The target, a bacterial restriction endonuclease subunit S (possibly just one domain of it), had this sequence: MWVRLEDIFHLQAGRFISASEIYGEYKEGLYPCYGGNGLRGFVKTYNREGKFPIIGRQGALCGNINFAEGKFYSTEHAVVVETFSNTDTLWANYFLIQLNLNQYATATAQPGLAVNKINDVLIPLPH

The starting binder, a helical minibinder of 82 residues, had this one: QWMFIYFLRYMRYNLRQLMEFEKEISKLLPSVKKARKDSGKNNDKLRQIIRQLEQQKKQVRKQMIQVIISFLRFAMEWLEEA

The target site combined a surface of strands, including Y34, G38 to F42, and F67, with the loops around Y26, A60 and A109. Every structure and binding outcome here came from computational prediction, and none was measured. Each variant was a single swap in the working design, meaning the best one so far. At first that was the starting binder, which could not be placed reliably on the target.

The first swap was Q56Y, in binder helix 2, where the glutamine had no assignable partner. As far as binding the target went, it was predicted to be detrimental. An amide had become a bulky phenol, but the variant could not be placed either, so no contacts explained the loss.

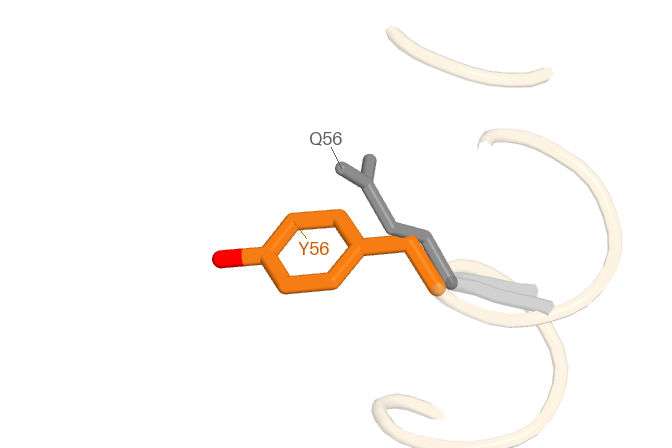
Binder swap Q56Y, with the old side chain gray and the new one orange; target residues, blue in these close-ups, were too distant to draw here. The close-ups each come from a single predicted structure, whose polar contacts are dashed; the discussion ignores those that don't recur across predictions.

Q52R put a longer, positively charged side chain one turn earlier, replacing another glutamine without defined contacts. This variant showed poorer predicted binding. Its position on the target remained uncertain, and so did the cause.

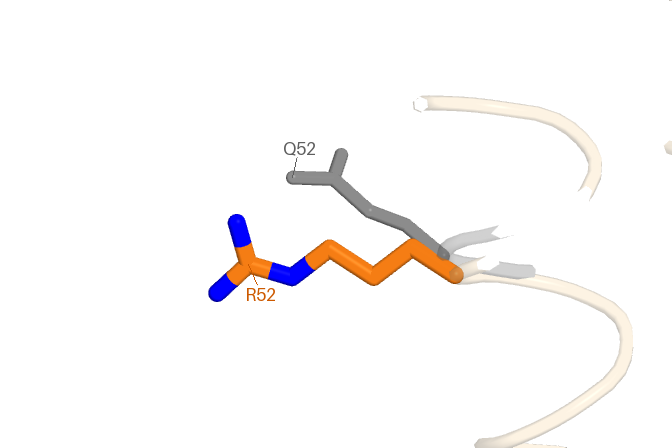
Binder swap Q52R, with no target residue near enough to draw.

Q56F returned to the unplaced Q56 with a purely hydrophobic ring. As a result, computed affinity decreased. There was still no dependable pose, although the result suggested that tyrosine's hydroxyl had not been the whole problem.

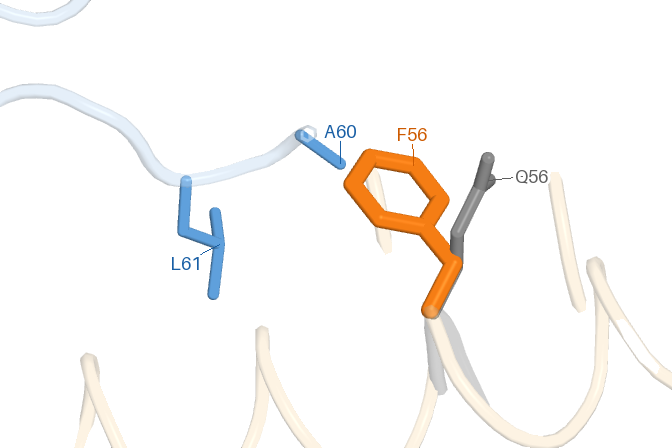
Binder swap Q56F, with target A60 and L61.

F21A cut a phenylalanine in helix 1, its partners unknown, back to a methyl group. With this swap applied, predicted binding was roughly maintained. Since neither version settled on the target, that said little about the ring's value in a formed interface, and F21 stayed.

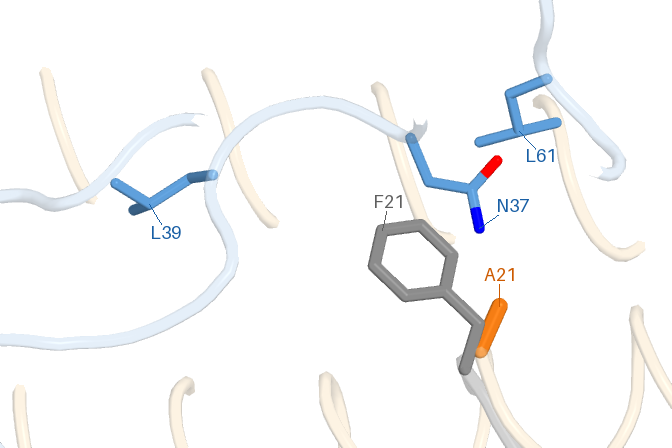
Binder swap F21A, with target N37, L39 and L61.

V60F enlarged a small branched residue in helix 2, likewise without known contacts. Given this swap, the binder was expected to bind worse. No trustworthy complex emerged to show why, and the starting sequence remained the working design.

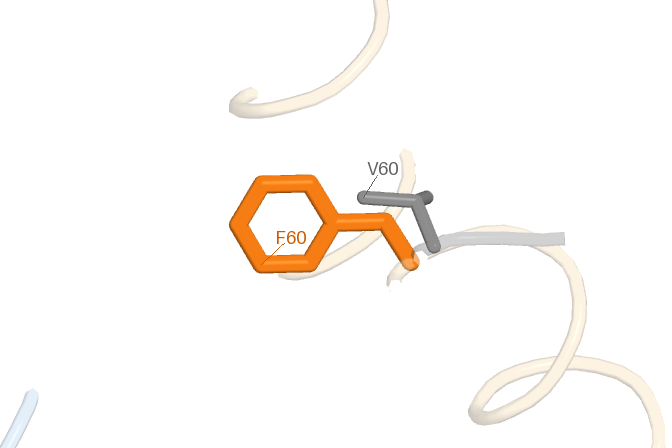
Binder swap V60F, with no target residue near enough to draw.

L28M exchanged a helix 1 leucine, which had no established partners, for a longer, unbranched hydrophobic residue. The change helped predicted binding greatly, and this became the working design. The binder now took a defined position, with M28 lying against target R40, G41 and F42 and its backbone hydrogen-bonded to that of target G24. Leucine has the same backbone, so the difference presumably lay in side-chain shape. A glycine leaves a strand's surface open, and flexible methionine may have settled over target G41 where a forked leucine could not.

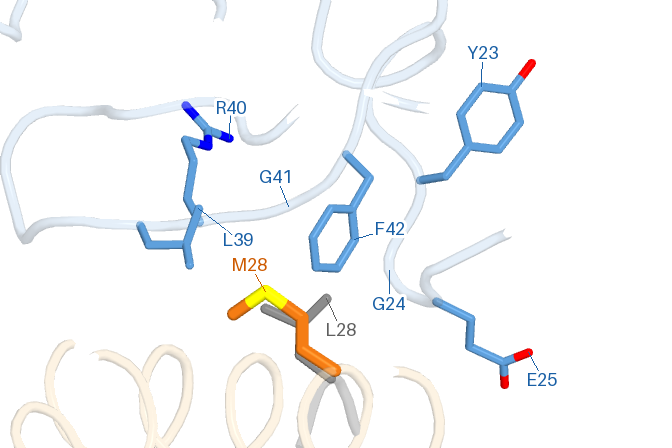
Binder swap L28M, with target G24, R40, G41 and F42 among the surrounding residues.

Y13W altered a helix 1 tyrosine that rested on target A109 and Q110 and hydrogen-bonded to the latter. For binding, the swap was modelled as about neutral, and it was not kept. Tryptophan lost the hydrogen bond but extended the packing to target P111, so the broader ring may have compensated for the missing hydroxyl.

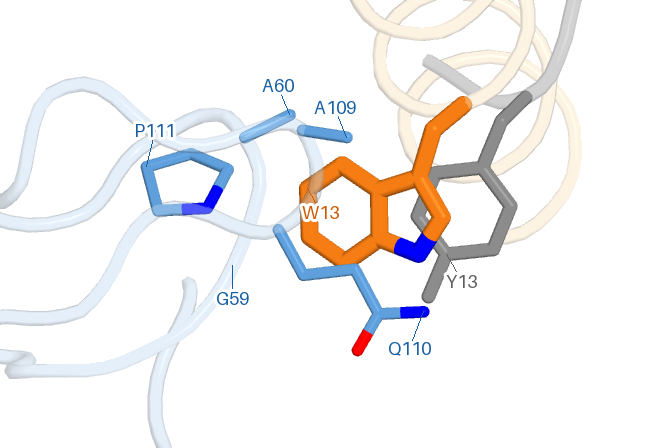
Binder swap Y13W, with target G59, A60, A109, Q110 and P111.

Q56M replaced a glutamine whose role was now visible: it lay against target G38 and L39 and hydrogen-bonded to the L39 backbone. The variant showed far poorer predicted binding and no longer docked convincingly. Methionine is close to glutamine in size but lacks the amide, which pointed to that hydrogen bond as an important anchor.

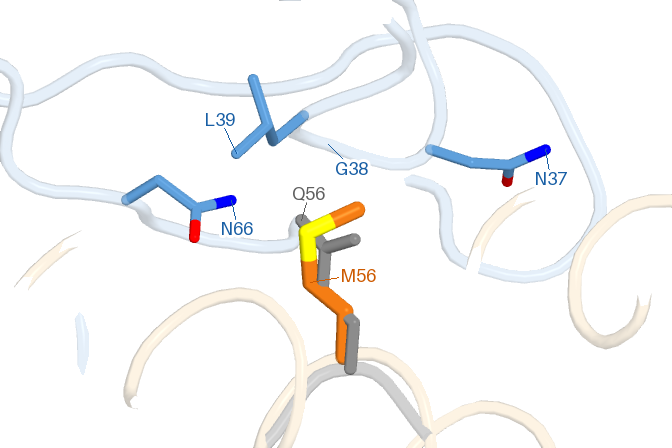
Binder swap Q56M, with target N37, G38, L39 and N66.

Q52R was then tried in the M28 background, where binder Q52 hydrogen-bonded to target Y34 and the backbone of F67. Computed affinity decreased as a result. Arginine kept the backbone bond and leaned against F67, but the Y34 bond disappeared, as did the bond from binder Q48 to the F67 backbone. New contacts from binder Y6, Y13 and F21 did not make up for this. The longer side chain probably fitted this polar patch less well than a compact amide.

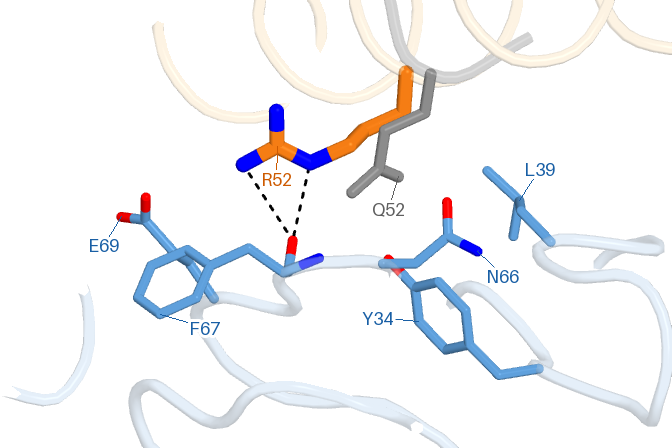
Binder swap Q52R, with target Y34, L39, N66, F67 and E69.

K27R changed a helix 1 lysine lying against target G24 and E25 while preserving its charge. With it applied, modelled binding was essentially maintained, and lysine was retained. Arginine only grazed those residues, while binder Y6 gained a hydrogen bond to the target A107 backbone. Close packing at position 27 seemed to matter little.

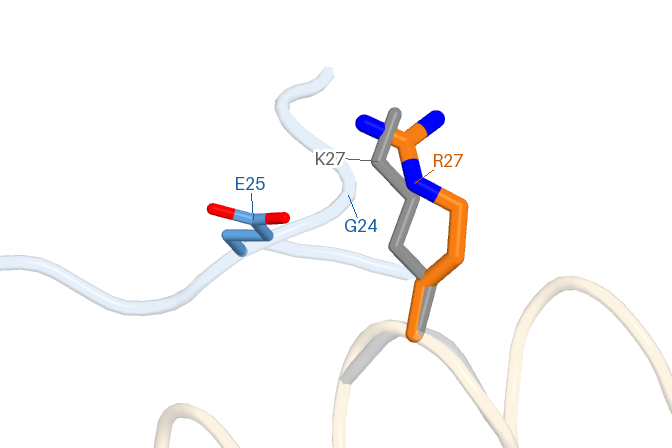
Binder swap K27R, with target G24 and E25.

Q56W put an indole in place of the glutamine that touched target G38 and bonded to the L39 backbone. Given this swap, the binder was expected to bind far worse, and its defined placement was lost. Tryptophan can donate a hydrogen bond, but with very different bulk and geometry. Together with tyrosine, phenylalanine and methionine, it suggested that added hydrophobic surface could not substitute for a slim, well-aimed amide.

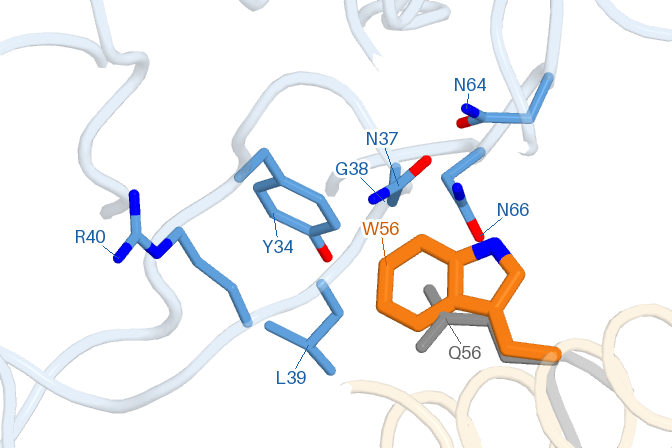
Binder swap Q56W, with target residues including N37, G38, L39 and R40.

Q17E introduced a negative charge in helix 1, where glutamine had only brushed target G59 and A60. The change helped predicted binding and joined L28M in the working design. Glutamate sat more closely against both residues and hydrogen-bonded to target N37 and the A60 backbone. Elsewhere, binder Y6 and Q63 gained bonds to the backbones of target A107 and A60 respectively, while binder Y10 left target A109. A carboxylate is a strong acceptor, and it plausibly suited the asparagine amide and backbone NH on offer, seating the binder more firmly against this loop.

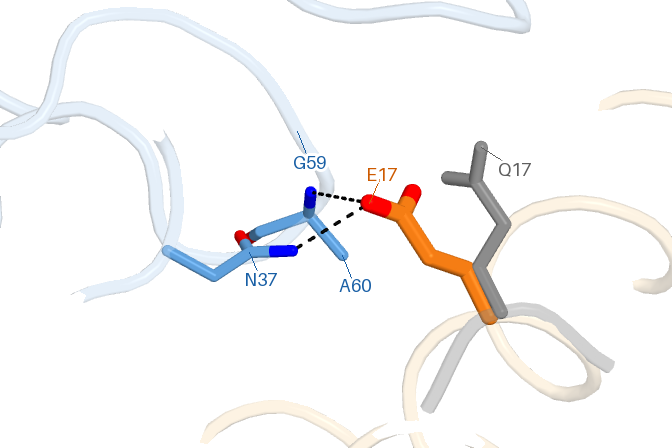
Binder swap Q17E, with target N37, G59 and A60.

M28R placed a charge where methionine covered target L39 through F42 and made its backbone bond to G24. As far as binding went, this was predicted to be severely detrimental. Arginine still lay along target R40 to F42 and bonded to the R40 backbone, but gave up L39 and the G24 bond. Farther along the helix, binder Y13 lost its hold on target Q110, and binder N14 its bond to the A109 backbone. The guanidinium group, perhaps unwelcome beside target R40, may have shifted the whole helix. An unbranched side chain alone was apparently not enough.

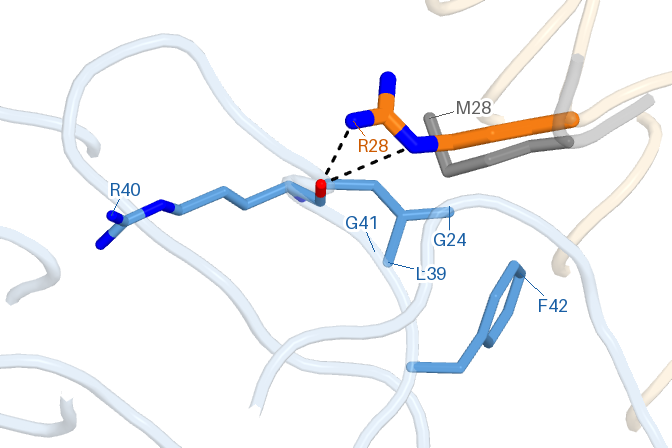
Binder swap M28R, with target G24, L39, R40, G41 and F42.

K27R came up again with E17 present, the lysine still resting on target G24 and E25. The variant showed practically unchanged predicted binding and was set aside. Arginine kept only the G24 contact, and binder Y13 lost its hydrogen bond to target Q110. As with Y13W, that bond appeared dispensable.

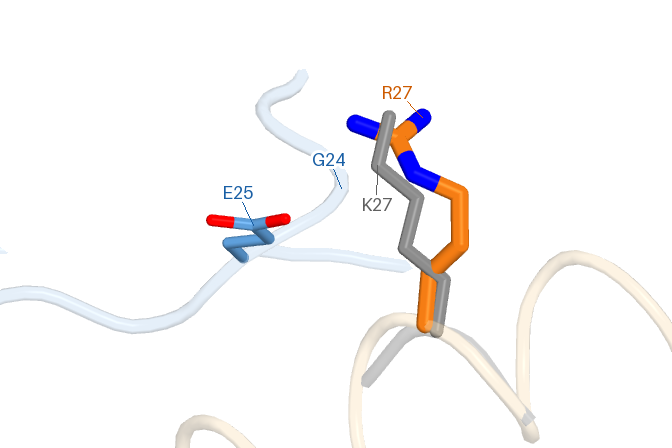
Binder swap K27R, shown beside target G24 and E25.

Q55N shortened a helix 2 glutamine that made no persistent contact with the target. Computed affinity held at about the same level, and the working design stayed as it was. Asparagine found no lasting partner either, which probably explained the tolerance right next to the sensitive Q56. The bond from binder Y13 to target Q110 again vanished without evident cost.

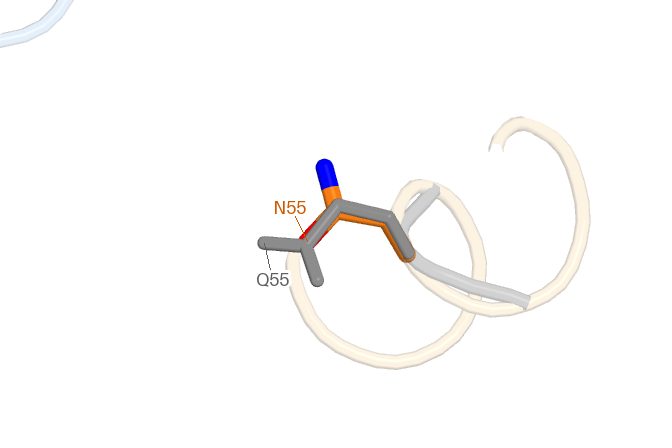
Binder swap Q55N, with no target residue near enough to draw.

A35Y added a large ring late in helix 1, where alanine touched target Y26. With it applied, predicted binding was about the same, so it was not carried forward. Tyrosine kept the Y26 contact and both touched and hydrogen-bonded to target E28, which also formed a salt bridge with binder K41. Binder S31, however, stopped packing against Y26. That loss may have offset the gains, or polar contacts at the rim may have offered little over contact with water.

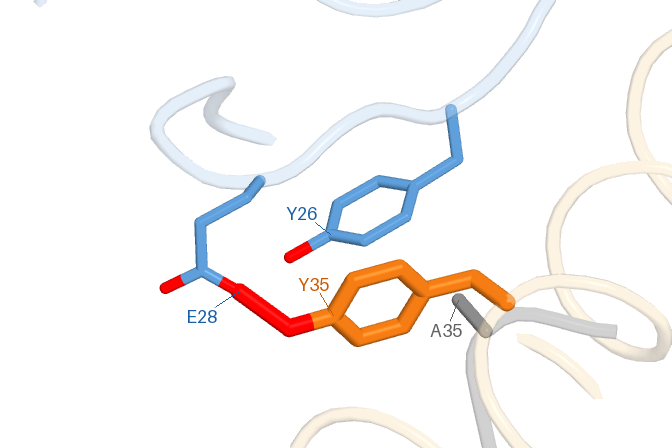
Binder swap A35Y, with target Y26 and E28.

The best design overall was Q17E/L28M, with a confidently modelled interface and far better predicted binding than the start. Its sequence was: QWMFIYFLRYMRYNLRELMEFEKEISKMLPSVKKARKDSGKNNDKLRQIIRQLEQQKKQVRKQMIQVIISFLRFAMEWLEEA

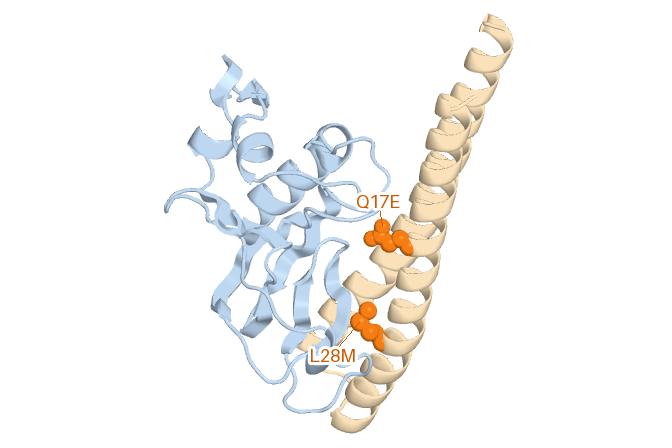
The final complex, with the target pale blue, the binder pale orange, and the Q17E/L28M side chains as orange spheres.

For this target, the predictions favored a binder anchored at positions 28, 56 and 17. Position 28 did best with flexible, hydrophobic methionine over target L39 to F42. Position 56 called for a glutamine amide directed at the target L39 backbone, and position 17 for a carboxylate reaching target N37 and the A60 backbone. Glutamine was also preferred to arginine at 52, linking target Y34 and F67. Around these, binder N14 met the target A109 loop, binder L18 and F21 covered target L61, and binder V32 and I49 met target F42, although no swap tested those residues in a defined complex.

The predictions argued against leucine or arginine at 28, aromatics or methionine at 56, arginine at 52 and, on evidence from the undocked start alone, phenylalanine at 60. The swaps at 13, 27, 35 and 55 made little difference. Overall, they favored side chains whose shape and hydrogen bonding matched the target's exposed backbone, and gave no reward for extra aromatic bulk.